# Mutating a minibinder against a quercetin dioxygenase-like cupin family protein

The target is a quercetin dioxygenase-like cupin family protein.

Target sequence: MTERRRVDPIAAAAGLAEMEFRELASFNEGGVGVFWSEAGGPSPWEMHPACEEMLQVLEGEIEVEILPEDGGPGEKTVVSEGEFIVIPRRCWHRQRLLKRTKELYLTPGSSEHSMEEDPRG

Starting minibinder: MDSLELLKQLKRWARMFANKDRISEEETINKLIDALVKEAEKFADEDGKVLVIVVDSDGNASLEELTIDEIREILREEIEEAIEERRRQ

Computed backbone of the complex, before any changes:
């Protein structure tokens, strides 16, 4: 495990089946991982109460919808290949893969999930 | 999404969150399942059954009428498998 300071996430993703996940490193109280999938979604809503989350598009393209904590309208942001987005703590969000996408993520782990149309109930 | 694709999609989301959100605690597993089955409840008939396609590991598909409790059990099995796979890395 001592060799995990430098990681090539594209190489790490190359051997994965669709929706197979590989944790690449621990980071603070969370982790860094990678997966890939065909186009699809939107995912269910998720929210991390304690920490921010980062999603980076290694290949492909996603749309991330983020709901402000205070009840205002959500914002949809397209994240293109090579880019990343930081999702604020306590904000419900979901993603839609606009095409086949390899994604690197940095998250704290624990989250809340919802299938509701507006999870901020 | 119609009910015939429901189970496949719920299993995909269960696996996604179990891995991406690093779920391992019993309480957290239950909360995820509770969130997911709320979608399944929208498709339940008068007898509490949902008509779904079940695909086995060999790719054989069958049409099944499942209760919400049976769907919960299937999702739990999927989540536990994802956790075990992650721990074997």
């Amino acid at each position: 495990m001592t060799e995990r300071r430098r990681v090539d996430p594209i190489a790490a993703a190359a051997g994965l089946a669709e929706m197979e996940f590989r944790e690449l490193a621990s980071f603070n109280e969370g982790g860094v991982g990678v997966f890939w999938s065909e186009a699809g979604g939107p995912s269910p809503w998720e929210m991390h109460p304690a920490c921010e989350e980062m999603l980076q598009v290694l290949e492909g393209e996603i749309e991330v919808e983020i709901l402000p904590e205070d009840g205002g309208p959500g914002e949809k942001t397209v994240v293109s290949e090579g880019e990343f987005i930081v999702i604020p703590r306590r904000c419900w969000h979901r993603q839609r893969l606009l095409k086949r996408t390899k994604e690197l993520y940095l998250t704290p782990g624990s989250s809340e999930h919802s299938m509701e149309e507006d999870p901020r109930g | 999404m119609d009910s015939l694709e429901l189970l496949k999609q719920l299993k995909r989301w269960a696996r996604m969150f179990a891995n991406k959100d690093r779920i391992s605690e019993e309480e957290t597993i239950n909360k995820l399942i509770d969130a997911l089955v709320k979608e399944a409840e929208k498709f339940a008939d008068e007898d509490g059954k949902v008509l779904v396609i079940v695909v086995d590991s060999d790719g054989n598909a069958s049409l099944e009428e499942l209760t919400i409790d049976e769907i919960r059990e299937i999702l739990r099995e999927e989540i536990e498998e994802a956790i075990e796979e992650r721990r074997r890395q």

All structures and mutation effects here come from computational prediction, not from measurement.

## Design 1: F17W/K42R

In the starting binder, our first baseline, F17 on helix 1 rests against target P44, E46 and H113, while K42 on helix 2 grazes target M115. Mutating both is predicted to impair binding severely, so the baseline stands.

W17 keeps target P44 and H113 but loses E46, and R42 makes no lasting contact. The larger ring may fit poorly, though its effect cannot be separated from that of K42R.

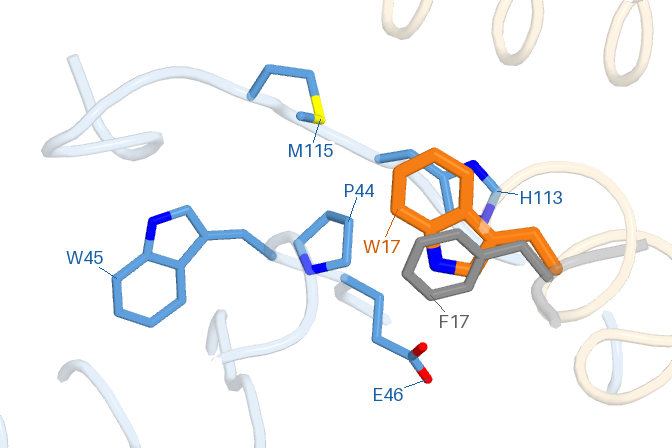
F17W with the old side chain in gray, the new one in orange, and target P44, W45, E46, H113 and M115 in blue. These views use one predicted model apiece and draw its polar contacts as dashes; the text counts only contacts that most of the models share.

## Design 2: R12K/K31L

Binder R12, on helix 1, forms a salt bridge with target E18, lies against M19 and hydrogen bonds to S37. Binder K31, on helix 2, brushes target E112. Computed binding goes down sharply, and both mutations are discarded.

K12 retains target E18 and M19 but not S37, while L31 meets target H113, S114 and M115. The pose shifts: binder W13 trades target M115 for M19, F35 and Q95, and binder R22 leaves target G30 and G31. Either the shorter lysine or the new hydrophobic contact could be responsible.

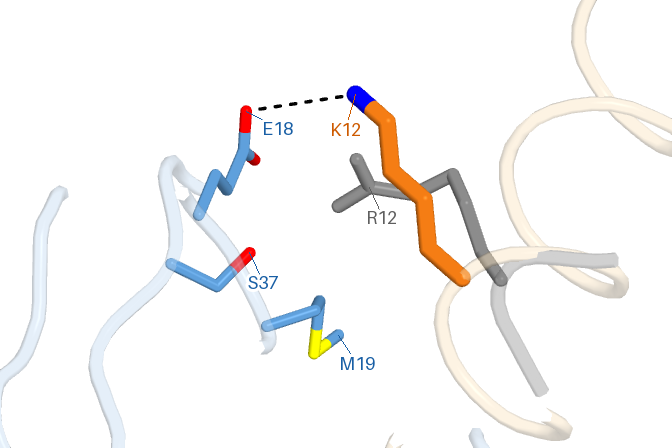
R12K beside target E18, M19 and S37.

## Design 3: N19M

Binder N19 sits on helix 1 against target F21. Methionine here is predicted to improve binding, and N19M enters the baseline.

The new side chain also touches target F21, and its flexible, nonpolar character probably suits an aromatic ring better than an amide does. Elsewhere, binder K20 gains contact with target T107, and binder K38 forms a salt bridge with target E116.

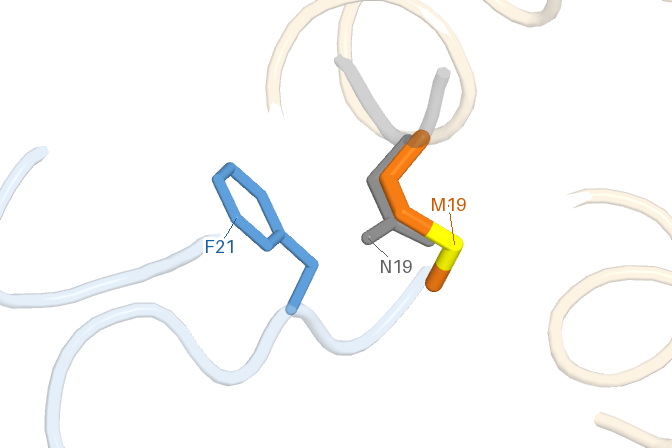
Binder mutation N19M next to target F21.

## Design 4: D21N/R72K

Binder D21, on helix 1, touches target S111 and hydrogen bonds to H113, but lies near the like charges of E46 and E53. Binder R72, on helix 3, has no stable target contact. The pair is expected to enhance affinity and is carried forward.

N21 keeps target S111 and H113 and adds a hydrogen bond to E46, while K72 stays uninvolved. Replacing charge repulsion with a hydrogen bond is a plausible explanation, although neither mutation is tested alone.

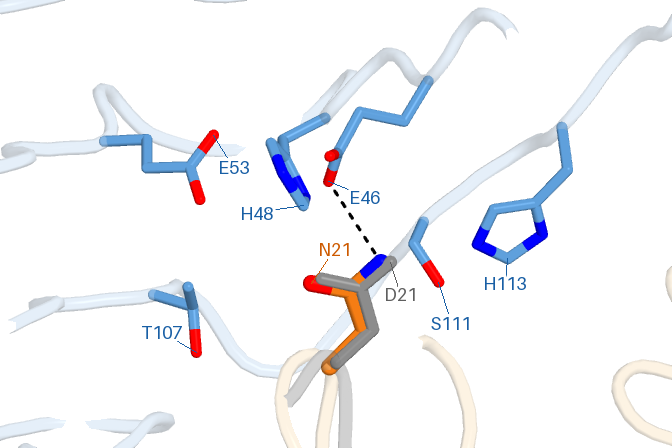
D21N among target E46, H48, E53, T107, S111 and H113.

## Design 5: R12D

This mutation reverses the charge of binder R12, the partner of target E18, M19 and S37. It is predicted to be strongly deleterious, and the baseline keeps arginine.

The binder can no longer be placed reliably, so no new contacts can be read. Aspartate probably turns attraction to target E18 into repulsion, and it lacks arginine's reach.

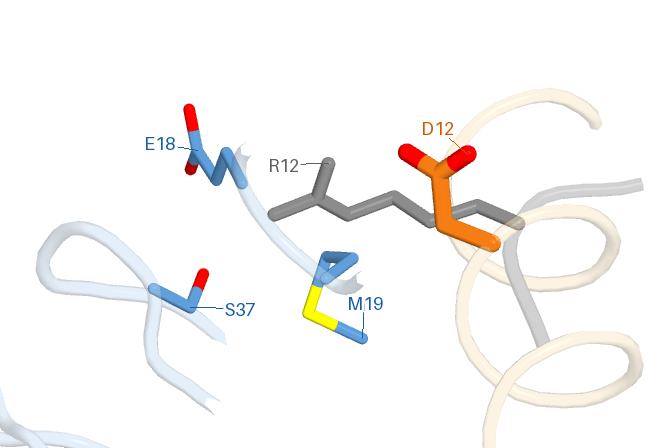
R12D with target E18, M19 and S37.

## Design 6: R12E/K20N

Alongside binder R12, with its salt bridge to target E18, this design mutates K20 on the same helix. That lysine pairs with target E46 and E53, lies against Y105 and makes a backbone hydrogen bond to T107. Computed binding falls steeply, and neither mutation is kept.

The modelled placement is uncertain. Both mutations remove positive charges that face target glutamates, which likely costs the binder much of its electrostatic fit.

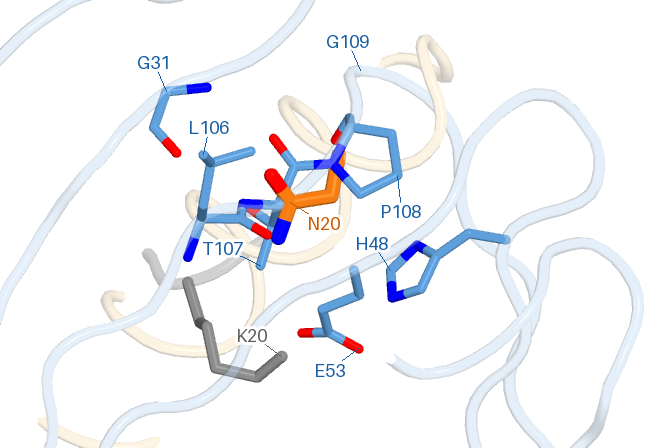
K20N laid onto the baseline pose, near target G31, H48, E53 and T107.

## Design 7: R12E/E85D

Binder R12 again gives way to an acid at its site beside target E18, M19 and S37. Binder E85, on helix 3, lies near the similarly charged target E20. Together the mutations are expected to hurt binding badly, leaving the baseline unchanged.

No dependable pose emerges. E85D may contribute, but the result agrees with R12D in suggesting that an acid is unwelcome opposite target E18.

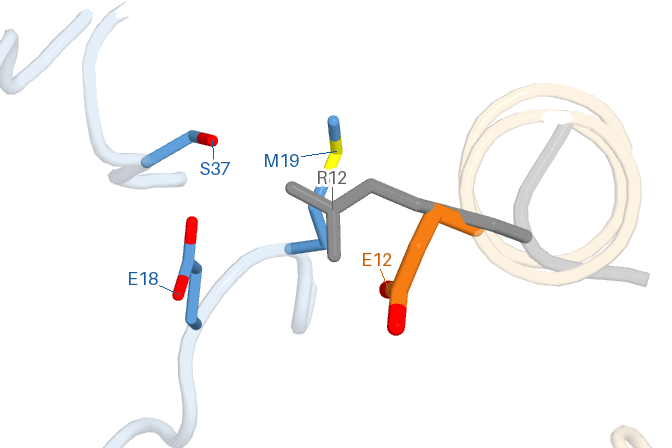
R12E alongside target E18, M19 and S37.

## Design 8: L36R

Binder L36, on helix 2, makes a hydrophobic contact with target M115. Arginine is expected to reduce affinity greatly, so leucine stays.

The prediction settles on no clear binding arrangement. Target M115 is also flanked by binder W13 and E39, and a long, charged group probably cannot take leucine's place in that cluster.

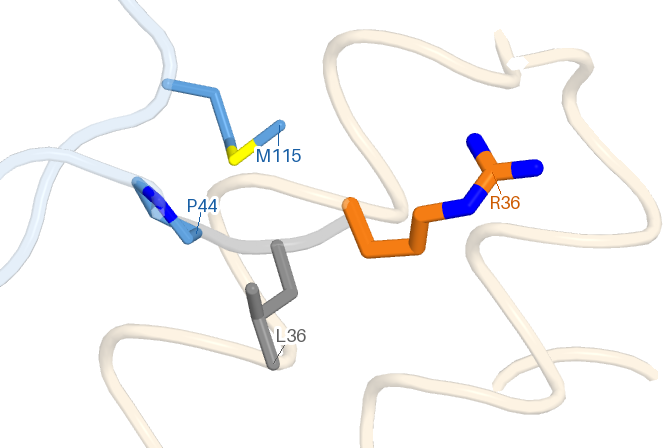
L36R superimposed on the baseline pose, with target P44 and M115.

## Design 9: E25T

Binder E25 lies in a loop and has no persistent contact with the target. Threonine is predicted to be neutral and is not adopted.

T25 finds no partner either, which likely explains why losing the charge matters little.

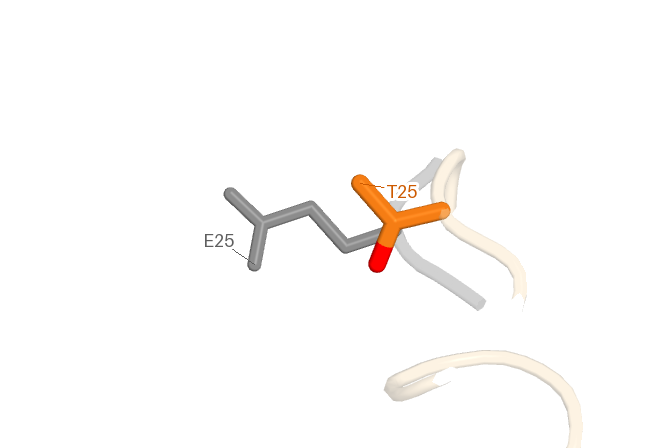
E25T, with no target residue near enough to be drawn.

## Design 10: R22Q/L32V

Binder R22, in the loop after helix 1, forms a salt bridge with target E23 and lies over G30 and G31. Binder L32, on helix 2, leans on target H113. These mutations are predicted to impair binding heavily, and both are dropped.

Q22 keeps target G30 and hydrogen bonds to the T107 backbone, but loses E23 and G31. V32 still touches target H113. In addition, binder M16 loses target M19, and binder N21 loses its hydrogen bond to target H113. The missing salt bridge is a likely cause, though the smaller valine may also loosen the fit.

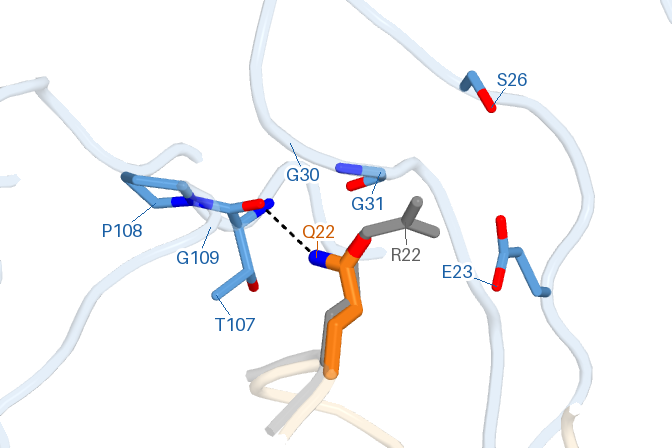
R22Q near target E23, S26, G30, G31 and T107.

## Design 11: N21L/Q89R

Binder N21 hydrogen bonds to target E46 and H113 and touches S111. The binder's terminal Q89 hydrogen bonds to the backbone of target F21 and E23. With both mutated, computed binding drops far below the baseline, which is retained.

L21 contacts target H48 and T107 instead, R89 forms a salt bridge with target E20, and binder R22 loses target G31. Leucine's side chain cannot hydrogen bond, and the new contacts apparently fail to replace those lost at the two sites.

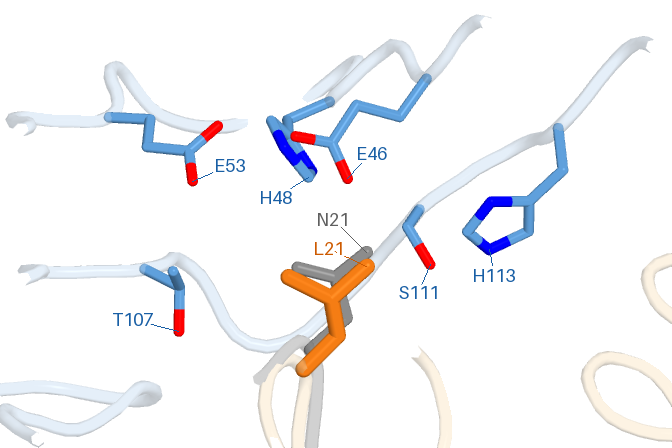
N21L amid target E46, H48, E53, T107, S111 and H113.

## Design 12: A35V

On helix 2, binder A35 sits against target H113. Valine leaves computed binding about the same, so the baseline keeps alanine.

V35 reaches target S114 as well as H113, and binder Q89 picks up target R22. There seems to be room for a slightly larger side chain, but added contacts need not bring a predicted gain.

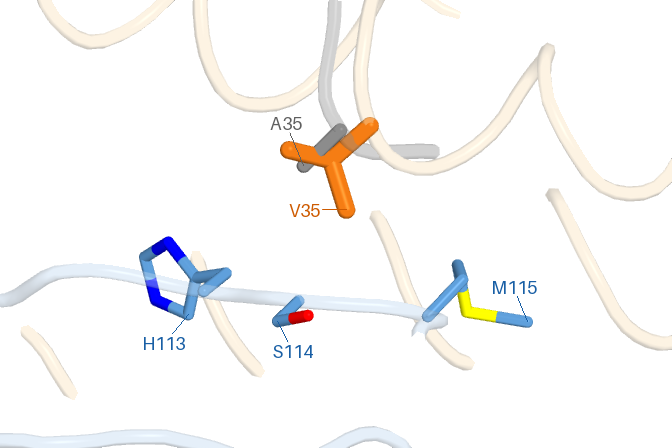
A35V facing target H113, S114 and M115.

## Design 13: F17Y/E39R

Binder F17 nestles against target P44, E46 and H113, and binder E39, on helix 2, touches target M115. The combination is predicted to be highly deleterious and is set aside.

The pose is too uncertain for contacts to explain the loss. Tyrosine's hydroxyl may crowd the ring's site, or arginine may disturb the packing around target M115.

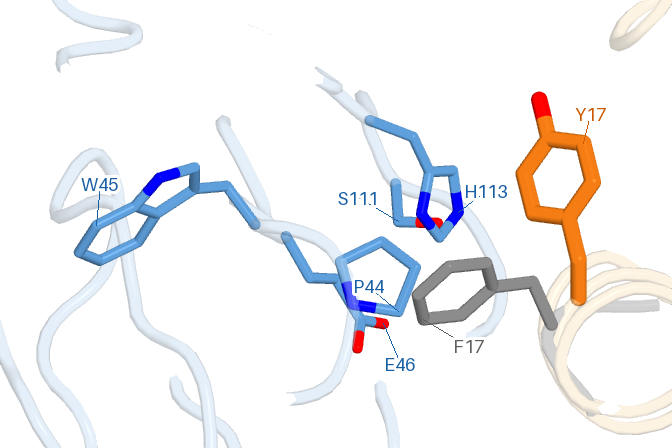
F17Y with target P44, W45, E46, S111 and H113.

## Design 14: T28E/A44L

Binder T28, on helix 2, only skims target S111, while binder A44, in a loop, has no regular target partner. These mutations are expected to help binding, and both join the baseline.

E28 makes only glancing contact with target G109, and L44 has no consistent contact. However, binder K31 gains a salt bridge with target E112. The benefit may be indirect, as the mutated residues' own contacts do not explain it.

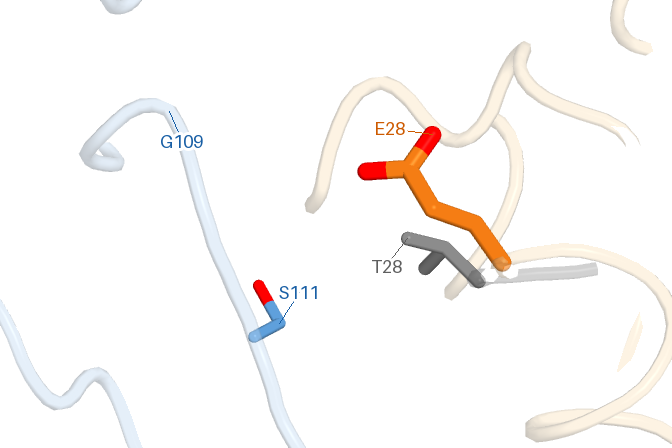
T28E near target G109 and S111.

## Design 15: F17I/E39K

Here isoleucine replaces the binder ring that meets target P44, E46 and H113, and lysine replaces the glutamate beside target M115. Computed binding goes down, and the baseline holds.

I17 keeps target P44 and H113 but loses E46, while K39 still touches target M115. Binder K20 exchanges target E46 and T107 for F21 and E103. As with tryptophan, a different shape at position 17 may upset the fit near target E46, although E39K could share the blame.

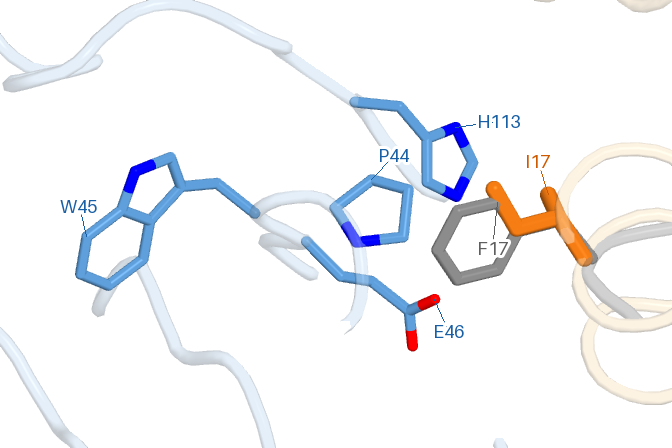
F17I beside target P44, W45, E46 and H113.

## Design 16: E39L

Binder E39, which lies along target M115, is now mutated alone. Leucine is expected neither to help nor to hurt, and glutamate is retained.

L39 preserves the contact with target M115. This suggests that the contact relies on the side chain's carbon atoms rather than its negative charge.

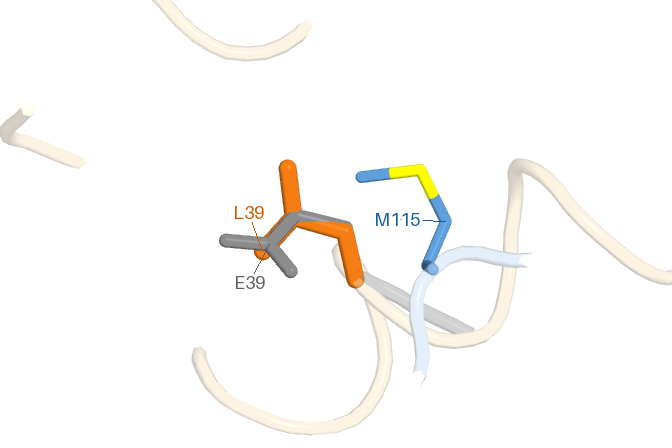
E39L next to target M115.

## The resulting binder

The best design overall is design 14, which carries N19M/D21N/T28E/A44L/R72K. Its predicted binding is far better than that of the starting binder, and its interface is modelled with confidence.

Final sequence: MDSLELLKQLKRWARMFAMKNRISEEEEINKLIDALVKEAEKFLDEDGKVLVIVVDSDGNASLEELTIDEIKEILREEIEEAIEERRRQ

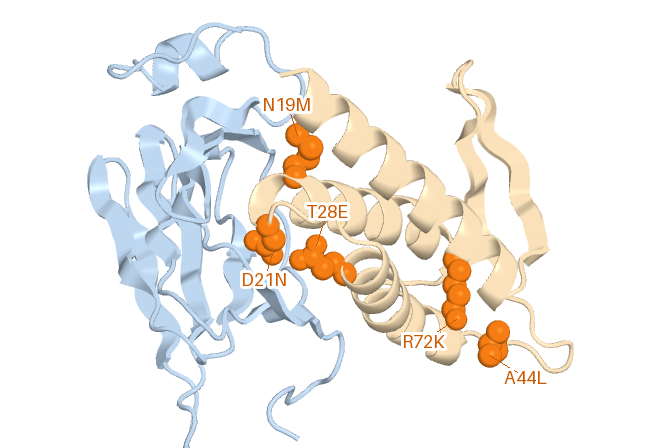
The final complex, with the target in pale blue, the binder in pale orange and the side chains that differ from the start as orange spheres.

## What this target wants from a binder

The predictions favor positive charges on helix 1 and the following loop, placed opposite the target's glutamates: binder R12 at target E18, K20 at target E46 and E53, and R22 at target E23. At binder position 21, they point to a neutral amide that hydrogen bonds to target E46 and H113.

Nonpolar packing carries much of the remaining interface. Binder M16 and M19 cover target F21, with methionine preferred over asparagine at position 19. Binder W13 and F17 meet target P44, while binder L32, A35 and L36 line target H113 and M115. The binder tolerates threonine at 25, valine at 35 and leucine at 39 without a predicted gain.

The clearest things to avoid in the binder are an acid at 12 and arginine at 36. The predictions also discourage lysine at 12, aspartate or leucine at 21, and replacing F17, K20 or R22, although that evidence comes from paired mutations and is less certain.